Researcher: The target is a SlyX homolog from Alteromonadaceae, possibly just one domain: MNQQELESVIERLETKLAFQEDTIEQLNLALQSQQSQLETLEHQFKLIRAKLFEGDGSAAVAPQEQETPPPHY

The starting design is a 91-residue minibinder: SLEEKQKEEAEELLEGIEKQARTQEKFEELFGELSKVWFEIVKEDPSPNPEEIAREFEEIKEQLEQNMEQNKENKEIAEKTLEIMEEEEEQ

Predicted starting complex, target first:
């Protein structure tokens, strides 16, 4: 293999690795964003639960000491 | 090696996506249970703001479904990326 052929192979491999790394990075950012969205949903869920059990006053059949919000991550 | 580190990053990413999928499923189950409790309460003693509470449930459901769909798409991309890396490793 001459030097130009070797340089071409190296350049192609470097391009593929850069593309894969960019894909991984974009997915990591998406995962972080989705985790933040789930934390927001957990907060909204707690607010609705509070409205059902504390604001109604007639929730005599509402469970007590039962598992209510999702566990934290 | 650099390639081994990149594969480890992809594997860790896939694990995170799968853990998030399990969290989303648990959230969906609890949301469904709370919704059922709400319907039972309203049947016996109608809530003062049933339309507002129903709207809040629908908003959460829609956002959770969008989050679950995006996670599923990201999982497919991560799995394909890892498959390509494993095929290259064997060559």
């Amino acid at each position: 293999m001459n030097q130009q052929e070797l340089e071409s192979v190296i350049e192609r491999l470097e391009t593929k690795l850069a593309f894969q790394e960019d894909t991984i990075e974009q997915l990591n950012l998406a995962l972080q964003s989705q985790q933040s969205q789930l934390e927001t949903l957990e907060h909204q869920f707690k607010l609705i639960r509070a409205k059902l059990f504390e604001g109604d006053g007639s929730a005599a059949v509402a469970p007590q000491e039962q598992e209510t919000p999702p566990p934290h991550y | 090696s650099l390639e081994e580190k990149q594969k480890e990053e992809a594997e860790e990413l896939l694990e995170g996506i799968e853990k998030q999928a399990r969290t989303q499923e648990k959230f969906e189950e609890l949301f469904g249970e709370l919704s059922k409790v709400w319907f039972e309460i309203v049947k016996e003693d109608p809530s003062p703001n049933p339309e507002e509470i129903a709207r809040e449930f629908e908003e959460i459901k829609e956002q959770l479904e969008q989050n679950m769909e995006q996670n599923k798409e990201n999982k497919e991309i991560a799995e394909k990326t890892l498959e390509i890396m494993e095929e290259e490793e064997e060559q």

Where do they meet?

Modeller: The binder's two helices lie along a helical stretch of the target, roughly Lys16 to Phe53, where leucines, isoleucines and phenylalanines sit among polar residues. All structures and binding effects here are computed, not measured. Each candidate mutates the template, the best binder so far.

Researcher: Binder Glu88, on helix 2, forms a salt bridge with target Lys16. What would you expect from E88S?

Modeller: Expect roughly unchanged binding. Serine hydrogen-bonds to the same lysine, which may compensate for the lost charge pair. The template keeps Glu88.

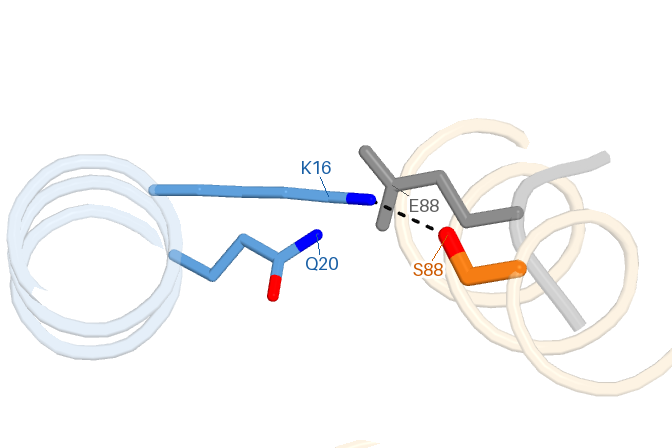
E88S beside target Lys16 and Gln20, with the old side chain gray, the new one orange and target residues blue. Throughout, dashed lines are the polar contacts of just the one model drawn; the text follows the consensus of the predictions, so the two can differ.

Researcher: Binder Phe27 contacts target Leu41, Glu42 and Phe45; binder Phe57 meets target Ile48 and Leu52; binder Met85 touches target Gln20. What is the impact of F27D, F57M and M85F?

Modeller: Predicted binding strength decreases, and no reliable pose emerges. Aspartate beside hydrophobic residues and a glutamate is a plausible culprit, though not an isolated one. The template stays.

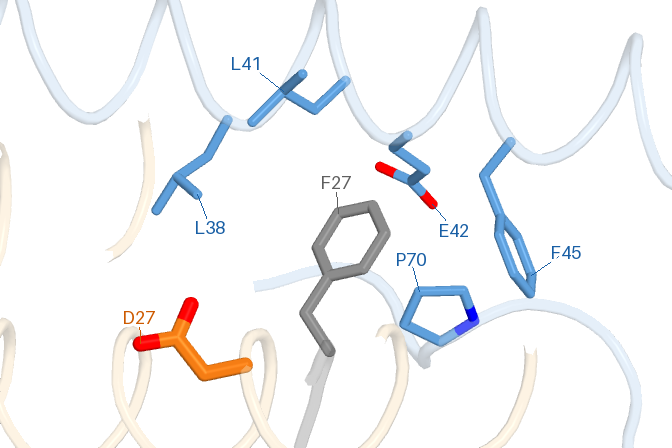
F27D laid onto the template's pose, near target Leu38, Leu41, Glu42 and Phe45.

Researcher: Binder Glu56 touches target Ile48 and pairs with target Lys51, binder Ala78 grazes target Leu27, and binder Glu88 has its salt bridge. Weaker or stronger with E56V, A78Y and E88Q?

Modeller: Weaker, by prediction, with the binder's placement uncertain, so all are dropped. Valine's poor fit to helices or tyrosine's bulk could be responsible.

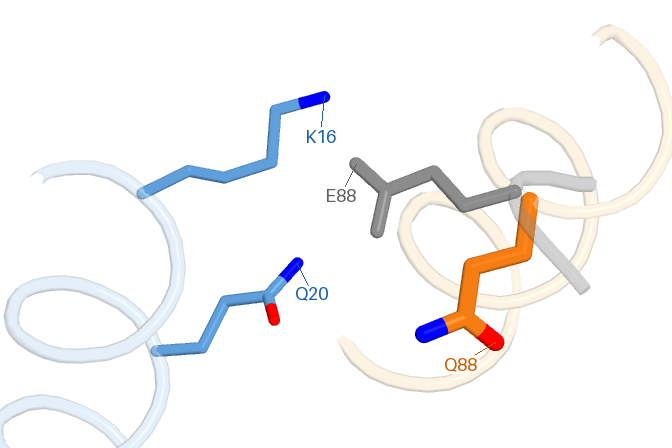
E88Q laid onto the template's pose, near target Lys16 and Gln20.

Researcher: Binder Glu9 sits near the like-charged target Glu21, while binder Glu52 and Ile84 brush target Lys51 and Gln20, respectively. Do E9L, E52Q and I84L impair binding?

Modeller: Yes, predicted binding is impaired, and no dependable complex forms. The old contacts don't explain it, since removing a repulsion should help. None is kept.

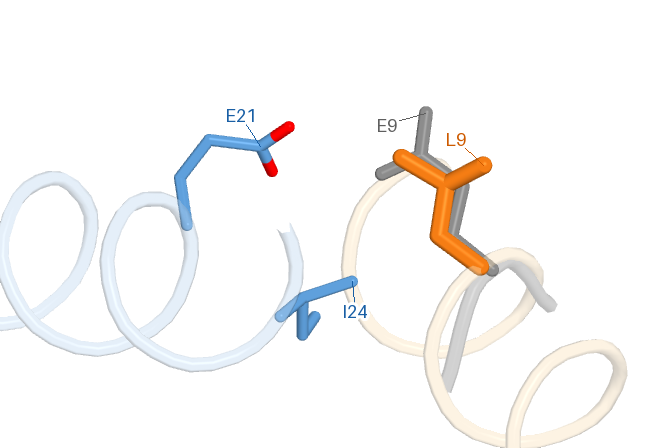
E9L laid onto the template's pose, near target Glu21 and Ile24.

Researcher: Binder Val37 rests against target Phe53, and binder Leu64 against target Leu41. With V37Q and L64I, would binding get stronger?

Modeller: No, it is predicted to weaken, with no settled pose. One hydrophobic contact turns polar and another changes shape; either might matter. The template stands.

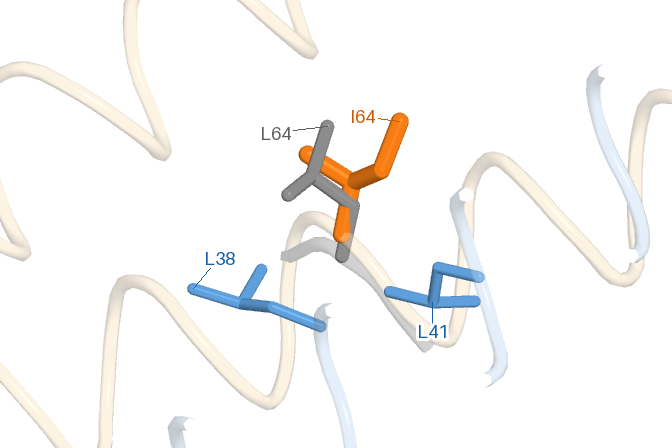
L64I laid onto the template's pose, near target Leu38 and Leu41.

Researcher: Binder Glu3 touches target Leu17, and binder Gln70 touches target Gln34. What would you expect from E3R and Q70F?

Modeller: Expect weaker binding, likely. Without a trustworthy pose, I can't separate the charge reversal from the added ring. Both are discarded.

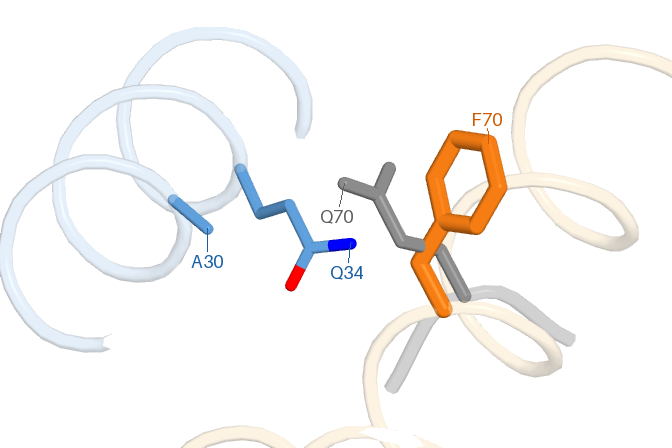
Q70F near target Ala30 and Gln34.

Researcher: Binder Trp38 contacts target Leu52. Binder Asn67 touches target Leu38 and hydrogen-bonds to target Gln37 and the Gln34 backbone. Identify the impact of W38F and N67T.

Modeller: Predicted binding strength is essentially unaffected. Phenylalanine still reaches target Leu52, and threonine touches target Gln34 and bonds to Gln37, so these seem adequate substitutes. The template is unchanged.

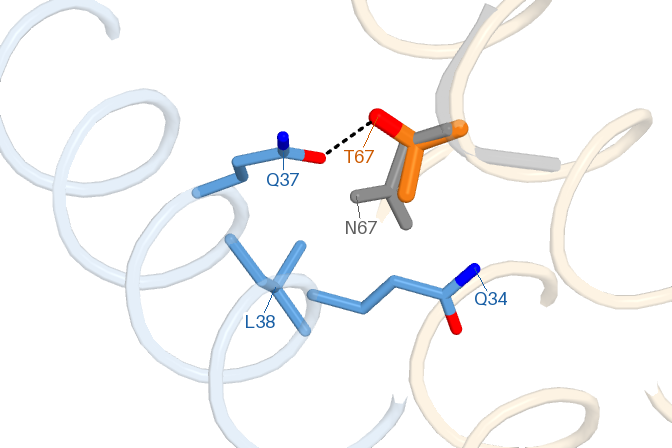
N67T near target Gln34, Gln37 and Leu38.

Researcher: Binder Asn67 still has those contacts, and binder Glu73 has no lasting ones. Weaker or stronger with N67A and E73Q?

Modeller: Stronger, as modelled, and this becomes the template. Binder Ala67 bonds to target Gln34 through its backbone, binder Gln20 rearranges its hydrogen bonds, and binder Thr23 reaches target Leu38. Small, helix-favoring alanine may let the helices settle together, but Gln73 could contribute even without a steady contact.

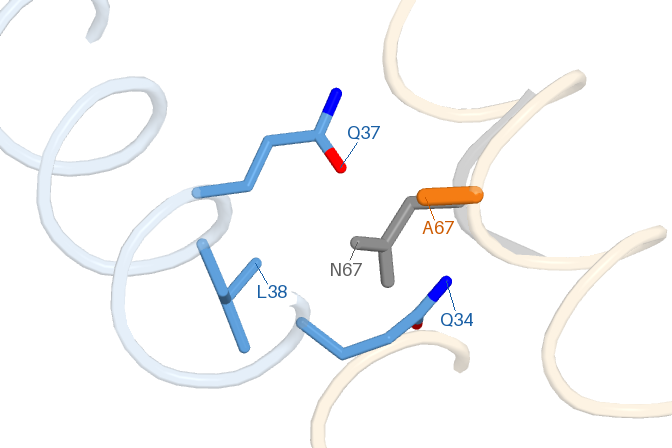
N67A near target Gln34, Gln37 and Leu38.

Researcher: Binder Glu56 still touches target Ile48 and forms a salt bridge with target Lys51. Does E56L impair binding?

Modeller: No, it improves predicted binding and joins the template. Leucine lies against both residues, probably suiting the isoleucine and the lysine's hydrocarbon stem better than a charge does. Binder Leu13 and Ile17 also gain contact with target Leu31. The earlier valine here came with other mutations and suits helices less, so hydrophobicity alone may not suffice.

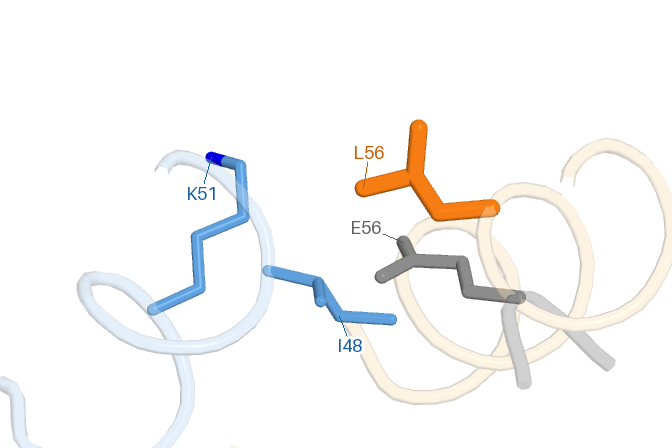
E56L beside target Ile48 and Lys51.

Researcher: Next door, binder Phe57 sits against target Ile48 and Leu52. If the binder carried F57Y, would binding get stronger?

Modeller: No, the prediction is far weaker, with no credible pose. Only a hydroxyl is added, which suggests a snug, nonpolar spot with no room or partner for it. Phe57 stays.

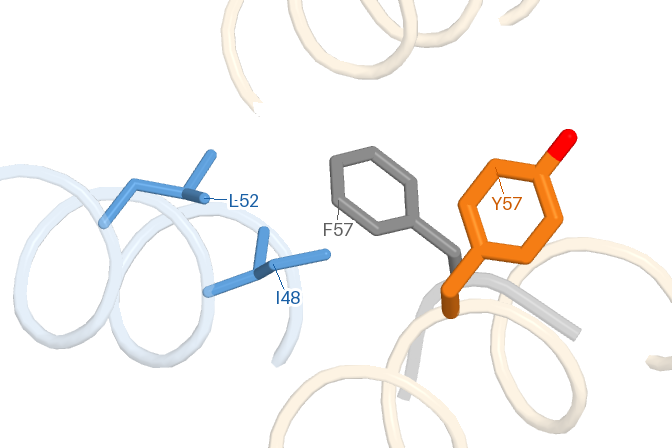
F57Y beside target Ile48 and Leu52.

Researcher: Binder loop residue Asp45 has no steady contact, binder Asn74 touches target Leu31, and binder Met85 touches target Gln20. What would you expect from D45R, N74F and M85S?

Modeller: Expect weaker binding, likely. Binder Phe74 reaches target Leu27, Ala30 and Gln34, binder Ser85 bonds to target Gln20, and the arginine stays free. But binder Leu13 loses target Leu31, and binder Glu88 loses its salt bridge. Those losses may outweigh the gains; the template stays.

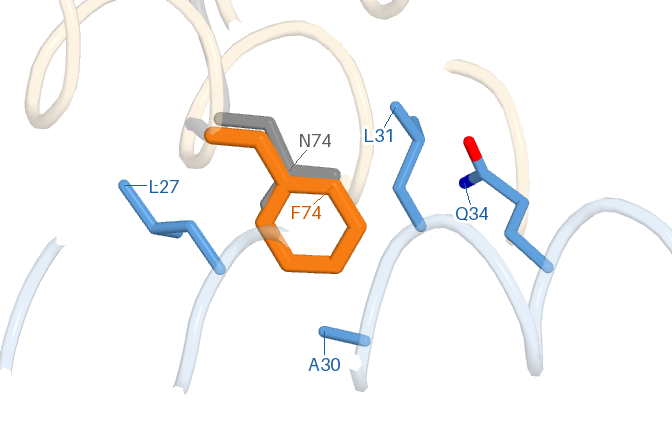
N74F near target Leu27, Ala30, Leu31 and Gln34.

Researcher: On helix 1, binder Gln6 touches target Ile24 and bonds to the target Leu17 backbone. Binder Gln24 bonds to target Gln34 and touches Leu38. Binder Leu34 meets target Phe45 and Leu52. What is the impact of Q6N, Q24L and L34Y?

Modeller: Predicted binding strength increases, and all three enter the template. Binder Asn6 bonds to target Gln20, and binder Leu24 gives target Leu38 a nonpolar partner. Binder Tyr34 spans target Phe45, Ile48, Arg49, Leu52 and Phe53. The ring plausibly fills that patch better, though the credit belongs to the set.

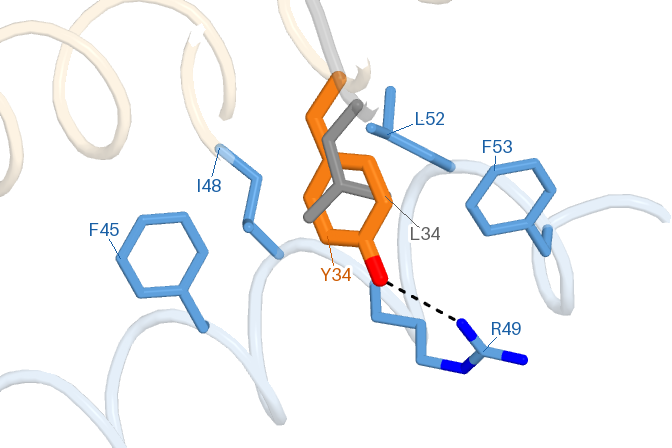
L34Y among target Phe45, Ile48, Arg49, Leu52 and Phe53.

Researcher: Binder Ile41 only grazes target Leu52. Weaker or stronger with I41L?

Modeller: Neither, by prediction. Leucine's contact is equally faint, so shape probably matters little here. Ile41 remains.

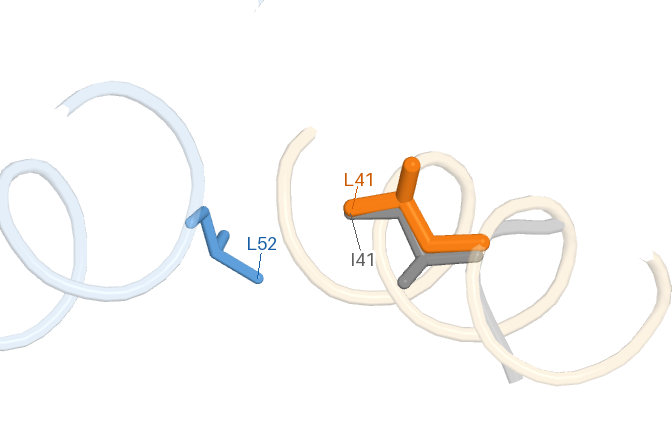
I41L near target Leu52, with the template laid onto the new pose.

Researcher: Binder Leu24 contacts target Leu38, binder Tyr34 covers that broad patch, and binder Asn74 skims target Leu27, Ala30 and Gln34. Do L24K, Y34F and N74H impair binding?

Modeller: Yes, predicted binding is severely impaired, and no convincing pose remains. A charge against target Leu38 is one suspect, but the lost hydroxyl or the histidine could contribute. None is adopted.

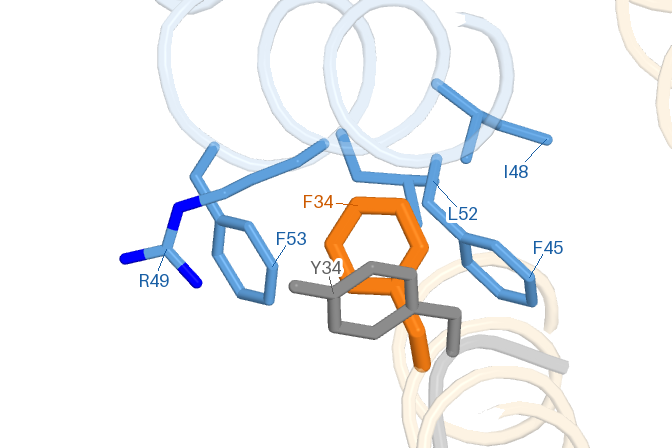
Y34F laid onto the template's pose, among target Phe45, Ile48, Arg49, Leu52 and Phe53.

Researcher: Binder Leu24 still contacts target Leu38, binder Asn71 hydrogen-bonds to target Gln34, and binder Ala78 touches target Leu27. With L24Q, N71Q and A78L, would binding get stronger?

Modeller: No, it is expected to weaken. Both new glutamines make only glancing contact, and the hydrogen bond goes, while binder Leu78 still meets target Leu27. That fits a nonpolar preference at binder position 24 without proving it. The template holds.

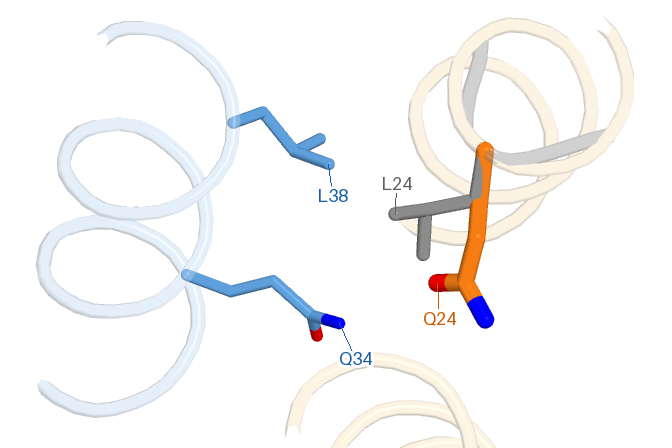
L24Q near target Gln34 and Leu38, with the template laid onto the new pose.

Researcher: Binder Gln66 brushes target Gln37. What would you expect from Q66K?

Modeller: Expect roughly unchanged binding. Lysine stays just as peripheral, so its charge probably matters little. Gln66 is retained.

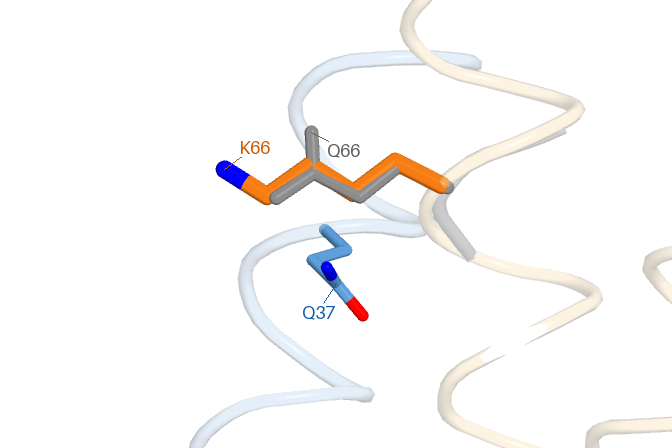
Q66K near target Gln37, with the template laid onto the new pose.

Researcher: Binder Glu52 now lies against target Lys51 in a salt bridge. Identify the impact of E52D.

Modeller: Predicted binding strength is about the same. The shorter aspartate keeps the salt bridge, which apparently suffices. Glu52 stays.

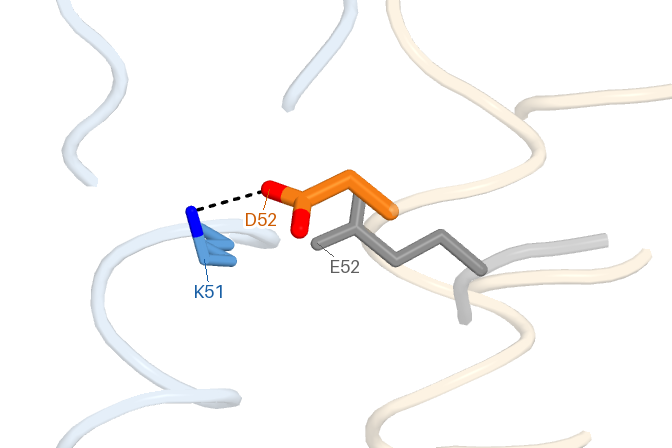
E52D beside target Lys51.

Researcher: Which design is best overall?

Modeller: The template carrying Q6N, Q24L, L34Y, E56L, N67A and E73Q. It has a confidently modelled interface and is predicted to bind far better than the start: SLEEKNKEEAEELLEGIEKQARTLEKFEELFGEYSKVWFEIVKEDPSPNPEEIARLFEEIKEQLEQAMEQNKQNKEIAEKTLEIMEEEEEQ

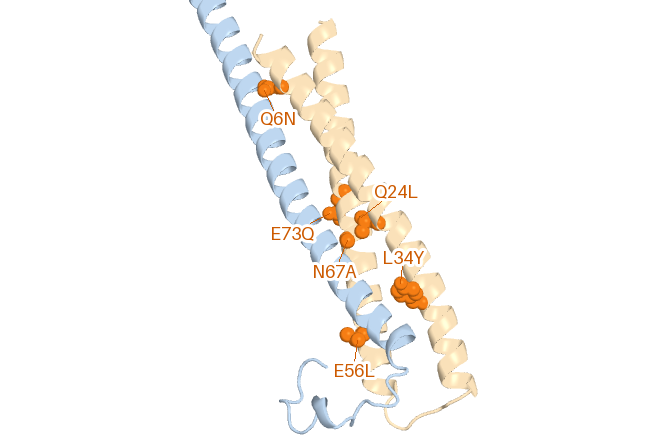
The final complex, target pale blue and binder pale orange, with side chains that differ from the start as orange spheres.

Researcher: What does this target want from a binder?

Modeller: The predictions favor nonpolar cover along its helix. Around target Phe45, Ile48, Leu52 and Phe53, that means binder Tyr34, Phe57, Val37 and Ile60, with an aromatic at 38 and leucine at 56 beside target Lys51. Binder Leu24, Phe27 and Leu64 cover target Leu38 and Leu41, while binder Leu13 and Ile17 meet target Leu31. The preferences at binder positions 56 and 57 are clearest, because single mutations isolate them.

Near target Gln34, the favored design has a small alanine at binder position 67 and a hydrogen-bonding asparagine at 71. At the edges, either acid at binder position 52 can pair with target Lys51, and glutamate or serine at 88 can serve target Lys16. The predictions argue against a hydroxyl on binder Phe57 and, less certainly, against charged or polar replacements at binder positions 24, 27 and 37.